# Nanobody replacements against a bacterial YbjN domain-containing protein

Target, a bacterial YbjN domain-containing protein: MPKLNTKESIIEFMKQEGFEVKEQKGDVLVLTDEDGFTIFSAINDMQIEFMVDICGEKDLKQDRLLEAYKKLLDMNTEILPTCYGIDNSDSGNSRIVLVDSLALENLDENELQLSLSSLAQNTINAVRMLNPYLINPMSV

Starting nanobody, numbered sequentially along its chain: QLQLVESGGGLVQAGGSLRLSCTASGSAYFMGWFRQGPGKEREFVAYIIVRDGSTYYADSVKGRFTISRDNAKNTLYLQMNSLKSEDTAVYYCAASNSLSTDSAVWGKGTRVTVSS

Structure prediction before any mutation:
Amino acid sequence: MPKLNTKESIIEFMKQEGFEVKEQKGDVLVLTDEDGFTIFSAINDMQIEFMVDICGEKDLKQDRLLEAYKKLLDMNTEILPTCYGIDNSDSGNSRIVLVDSLALENLDENELQLSLSSLAQNTINAVRMLNPYLINPMSV
Amino acid sequence: QLQLVESGGGLVQAGGSLRLSCTASGSAYFMGWFRQGPGKEREFVAYIIVRDGSTYYADSVKGRFTISRDNAKNTLYLQMNSLKSEDTAVYYCAASNSLSTDSAVWGKGTRVTVSS
Repeated sequence: MPKLNTKESIIEFMKQEGFEVKEQKGDVLVLTDEDGFTIFSAINDMQIEFMVDICGEKDLKQDRLLEAYKKLLDMNTEILPTCYGIDNSDSGNSRIVLVDSLALENLDENELQLSLSSLAQNTINAVRMLNPYLINPMSV
Repeated sequence: QLQLVESGGGLVQAGGSLRLSCTASGSAYFMGWFRQGPGKEREFVAYIIVRDGSTYYADSVKGRFTISRDNAKNTLYLQMNSLKSEDTAVYYCAASNSLSTDSAVWGKGTRVTVSS
């Protein structure tokens, strides 16, 4: 079994899973698979962080925002190891995201595979649940 | 850079049918159709999630339009049936890696005119 103990070995594993590094934004890698599924990742000596961008808060019907957020929180009890969250790092442009993080110490392929498959599935689950709350899907 | 090229627009009588195509140079997670009628804002028509094929439609076209995709050809289709004069618009293909279109790629559009 290949060891998953370096940034390079983790990227190689993700390439075997069909991901390609499309760009690097500072310390964050942008990885996209053949279906266009895109993961933002930061990898250091201690952990892997993953983030998937779902949509903007501004993309949701503002009079139903609380209802949508309550449903996302409810789903969090059943989507481990992943969770939905809000990324407020860009002031005035809050994003709904799906995240996971993995410790590198004793990381095996099953743990990484579970994270990647959970990110993909729970992105679809979020899209399906959020669709009735969108002002205009793929809006400008 | 992902490129999208629409085709299939034209003049059609009300009640008729037309099929639009959009050929993509690569994949994106969401692909869809928008339209802009005379003097109107661009509006959502339909989209598909590439990974699982799930489809979503604006209420105004539900039951009359069908979105589909040929994965092997990277081609998105819009089958438009029972066309109405209100469907007259420039139709745009769009692709994005999120539900938001802030980073979406757009085609140049194809004109559909429905005559009564």

Every structure and binding outcome here is computed, and none comes from a measurement.

## CDR1 and the edge of CDR2

What does Y29->F do in the binder's CDR1?

Prediction: It is computed to be favorable, and this mutant becomes the reference, the running best used for comparison. Both rings rest against target G36, F37 and T123. Phenylalanine adds target I124, though a backbone hydrogen bond to target D35 is absent from this model. Removing the hydroxyl probably suits the nonpolar helix surface.

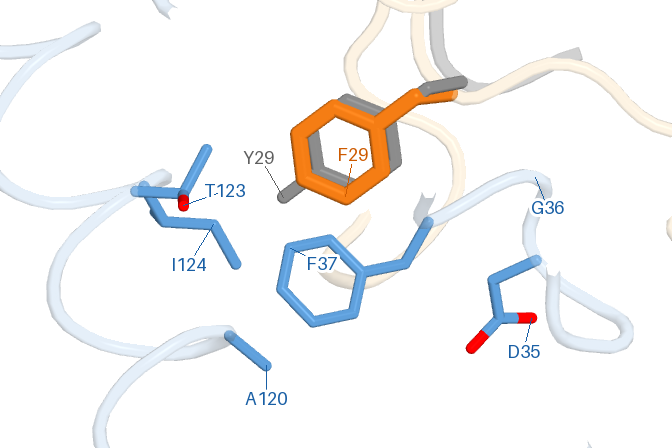
Y29->F near target D35, F37, T123 and I124, with the old side chain gray, the new one orange and target residues blue. These views use one predicted model apiece and draw its polar contacts as dashes; the text goes by what most predictions agree on, which may be fewer bonds.

How does Y56->R fare at the edge of CDR2?

Prediction: The replacement is computed to be unfavorable and is dropped. Arginine still touches target N131, but binder Y47 loses its hydrogen bond to that residue and binder I49 leaves target V127. The rigid ring may support its neighbors better than a flexible, charged chain.

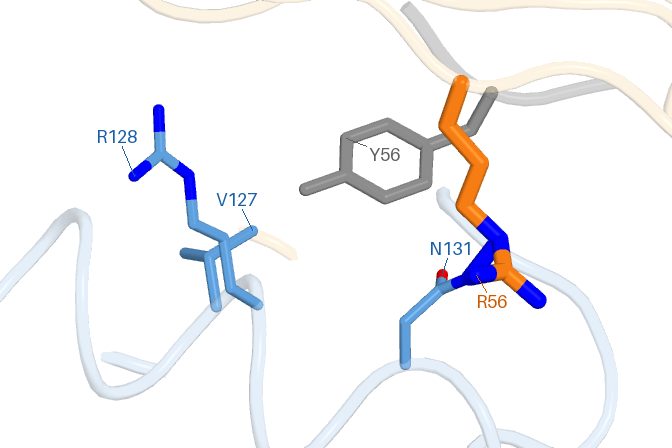
Y56->R beside target V127, R128 and N131.

## Along CDR3 and across to CDR2

Does moving a side-chain branch with L99->I matter in CDR3?

Prediction: The computed effect is neutral, so leucine stays. Isoleucine keeps contact with target C55 and a backbone hydrogen bond to M138, trades target V127 and L134 for P137, and loses the backbone bond to target I54. Binder T101 also loses some contacts with the target's tail. These losses leave the tie unexplained.

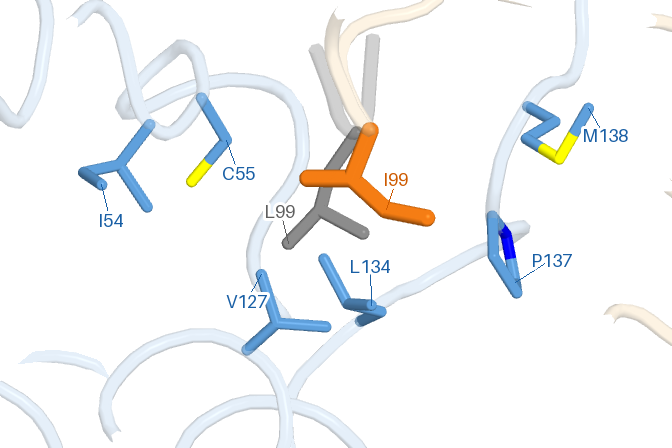
L99->I among target I54, C55, V127, L134, P137 and M138.

What follows from lengthening an acidic CDR3 residue with D102->E?

Prediction: Little changes in the computed outcome, and the reference stands. Aspartate grazes target V140, whereas glutamate grazes target N93 and R95. Binder T101 loses a backbone hydrogen bond with target S139. Neither acid seems engaged enough to matter.

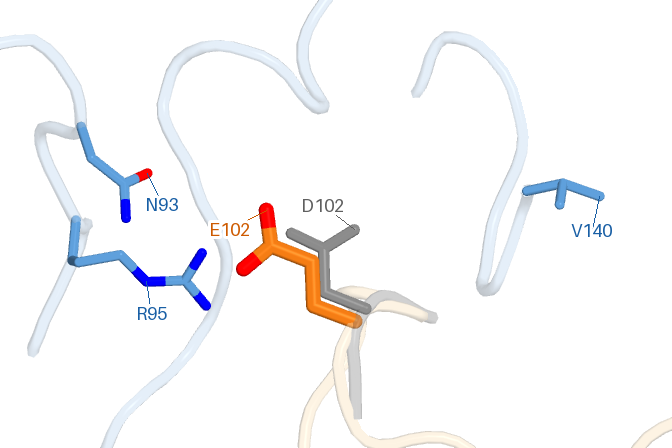
D102->E with target N93, R95 and V140.

What happens with D52->R in CDR2 and N97->R in CDR3 together?

Prediction: The pair is computed to be strongly unfavorable and is set aside. In the reference, binder D52 touches target I124 and forms a salt bridge with R128, while binder N97 hydrogen-bonds to target T38. The mutant cannot be placed reliably on the target. Repulsion from target R128 or crowding near T38 could be responsible, but neither replacement is tested alone.

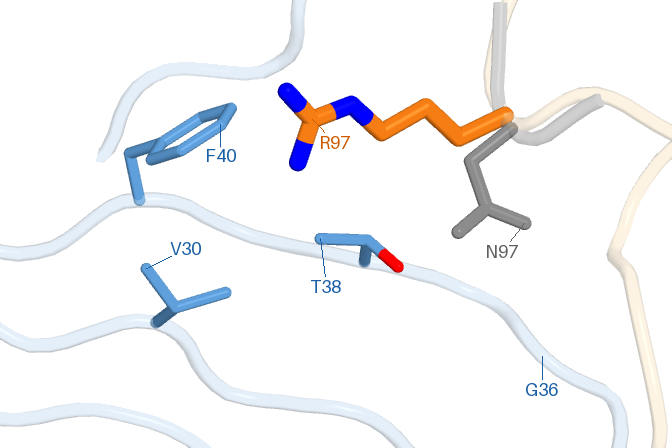
N97->R near target V30, G36, T38 and F40.

How does A95->T play out at the base of CDR3?

Prediction: This mutant is computed to be neutral, so alanine remains. Both residues only brush target M138, suggesting that the added hydroxyl and methyl find little to do.

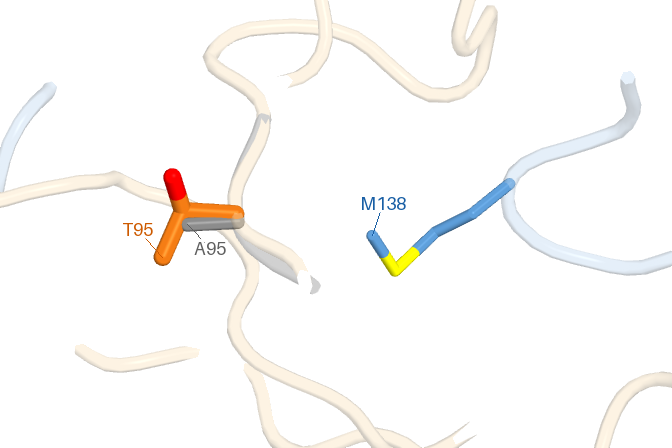
A95->T beside target M138.

## The target's tail and strands

What comes of combining Y47->R, bordering CDR2, with T101->F in CDR3?

Prediction: Together they are computed to be favorable, and both enter the reference. R47 keeps tyrosine's hydrogen bond to target N131 but gives up target P137 and M138. F101 has no stable target partner, whereas threonine hydrogen-bonds to the backbone of target M138, S139 and V140.

Elsewhere, binder F34 gains target P137, but binder F30 leaves target M138, binder D52 loses its salt bridge, and binder L99 loses its backbone bond to target I54. The contacts do not explain the gain, and neither replacement can be credited alone.

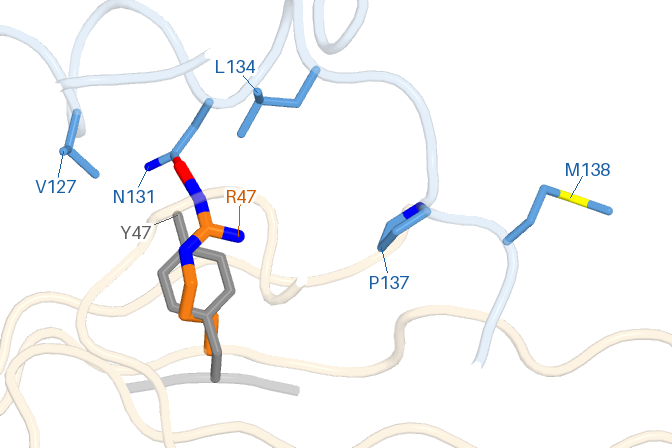
Y47->R near target V127, N131, P137 and M138.

What does an aromatic ring do in CDR3 with S98->F?

Prediction: The change is computed to be favorable and is carried forward. Serine makes no lasting target contact, while phenylalanine lies against target strand residues T38 and F40. Covering this surface probably outweighs the loss of contact between binder F34 and target P137.

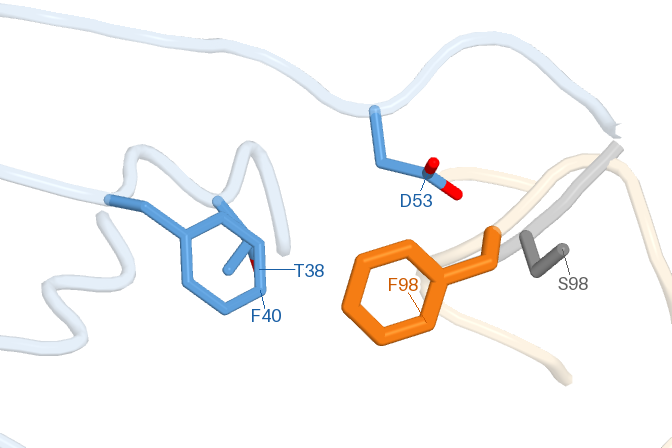
S98->F with target T38, F40 and D53.

How does the larger ring of F101->W fare?

Prediction: It is computed to be strongly unfavorable, so F101 stays. Phenylalanine has no persistent target contact, and tryptophan only skims target P137. Its bulk might disturb CDR3, but the contacts do not account for so large a penalty.

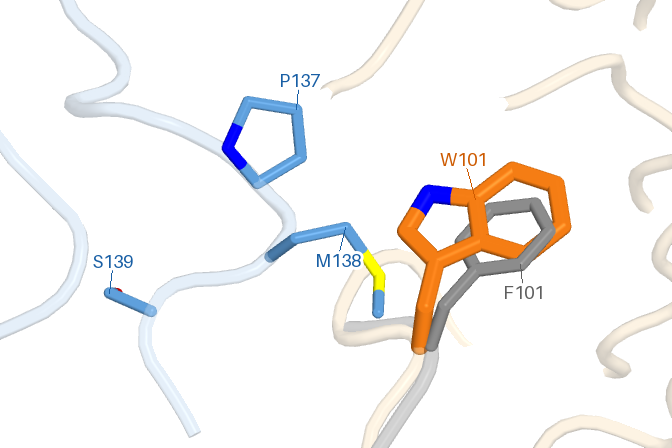
F101->W near target P137, M138 and S139.

## CDR2 and the surfaces around it

What is the effect of adding polarity to CDR2 with V50->T?

Prediction: The computed result is about even, and valine is retained. Valine has no regular target partner, threonine lightly touches target D35, and binder R51 gains target A120. Position 50 appears peripheral in this reference.

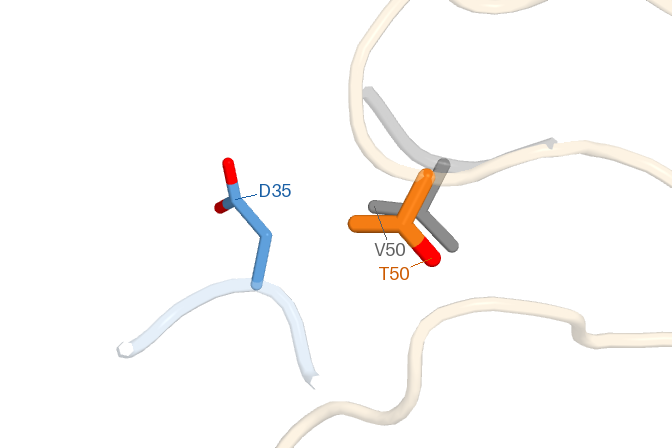
V50->T beside target D35.

What if I49->T in CDR2 accompanies F101->M?

Prediction: This combination is computed to be unfavorable, and neither replacement is kept. Binder I49 sits against target I124 and V127, whereas threonine hardly reaches I124, which binder F29 also loses. New contacts join binder M101 to target M138, binder R51 to target A120, and binder S100, by a hydrogen bond, to target D59. Poorer nonpolar coverage of the helix may outweigh these, although methionine could share the blame.

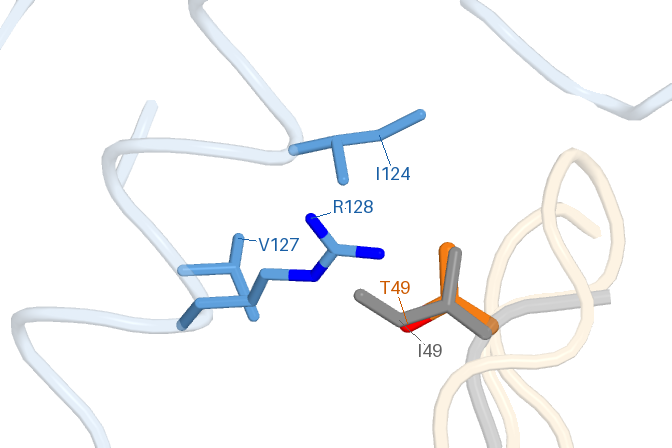
I49->T facing target I124, V127 and R128.

How do Y56->K and F101->L behave together?

Prediction: They are computed to be strongly unfavorable, leaving the reference unchanged. Lysine still touches target N131 but lacks tyrosine's hydrogen bond to its backbone. Leucine reaches target M138 and V140, while binder F34 gains target M138 and binder R51 gains target A120. The earlier Y56->R result suggests that losing tyrosine contributes, though this pair cannot separate the two effects.

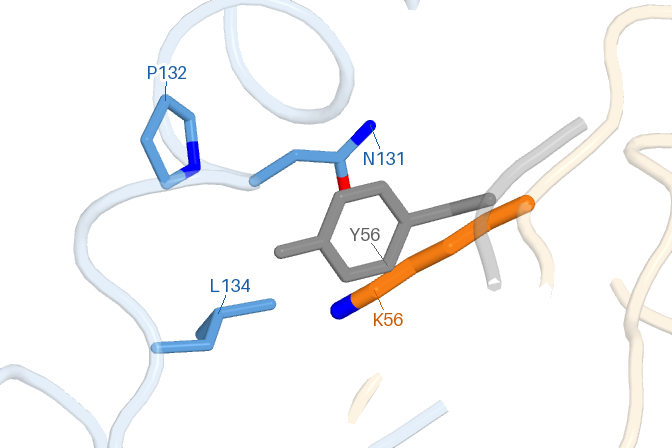
Y56->K near target N131, P132 and L134.

## The target's helix and adjoining strands

What does restoring the CDR1 hydroxyl with F29->Y do?

Prediction: The reversal is computed to be strongly unfavorable, so F29 remains. Here both residues make the backbone hydrogen bond to target D35 and touch G36, F37 and T123. Tyrosine leans onto target D35 and loses I124, while binder R51 gains target F37. As in the first mutant, the preferred ring reaches target I124, which supports a role for nonpolar contact there.

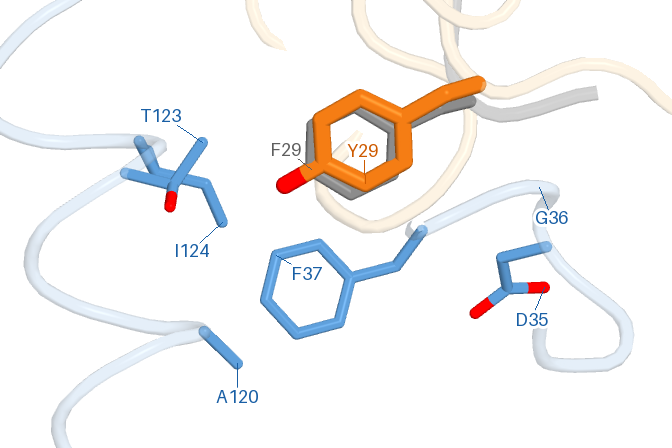
F29->Y among target D35, G36, F37, T123 and I124.

What happens when I49->E puts a charge beside the target helix?

Prediction: Glutamate is computed to be strongly unfavorable and is not adopted. Isoleucine covers target I124 and V127, whereas the mutant has no dependable modelled position on the target. Burying a carboxylate against these nonpolar residues is probably costly, even with target R128 nearby.

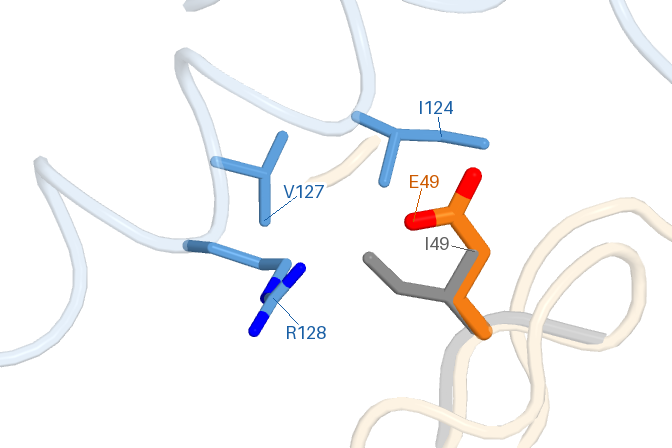
I49->E, overlaid on the reference's pose, with target I124, V127 and R128.

Does the hydroxyl added by F98->Y matter in CDR3?

Prediction: Its computed effect is roughly neutral, and F98 is kept. Tyrosine retains target T38 but loses F40, while binder F34 gains target M138. Either ring seems acceptable, so touching target F40 may be dispensable.

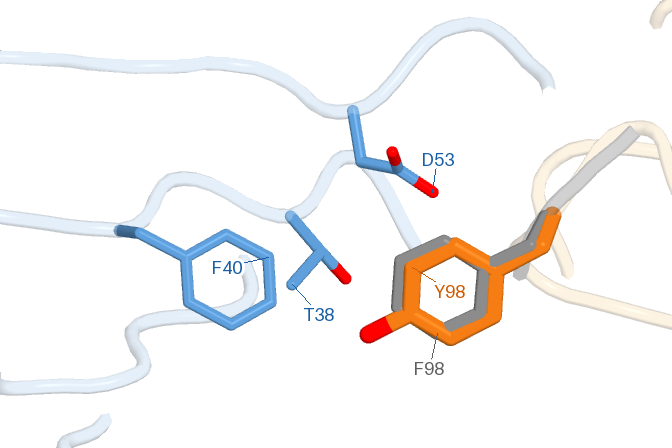
F98->Y beside target T38, F40 and D53.

## What this target wants from a binder

The best design carries Y29->F, Y47->R, S98->F and T101->F, and is computed to be far more favorable than the start, with a confidently predicted interface.

Its sequence: QLQLVESGGGLVQAGGSLRLSCTASGSAFFMGWFRQGPGKEREFVARIIVRDGSTYYADSVKGRFTISRDNAKNTLYLQMNSLKSEDTAVYYCAASNFLSFDSAVWGKGTRVTVSS

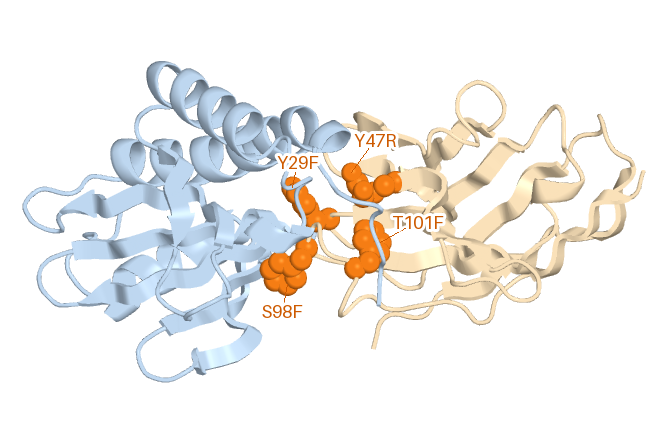
The final complex, with the target pale blue, the binder pale orange and side chains that differ from the start as orange spheres.

The predictions favor nonpolar coverage of the target helix at T123, I124 and V127, supplied by binder F29, F30, I49 and L99. They also favor an aromatic ring at binder position 98, against target T38, and tyrosine at binder position 56, beside target N131. In the final model, binder R47 hydrogen-bonds to target N131, and binder R51, which is never varied, forms salt bridges with target D33 and D35. Binder R47 and F101 are favored over the starting residues as a pair, with their separate shares unknown.

Modest replacements at binder positions 50, 95, 99 and 102 make little computed difference. The predictions argue against tyrosine at binder position 29, glutamate at 49, arginine at 56 and tryptophan at 101. They also disfavor three pairs: D52->R with N97->R, I49->T with F101->M, and Y56->K with F101->L.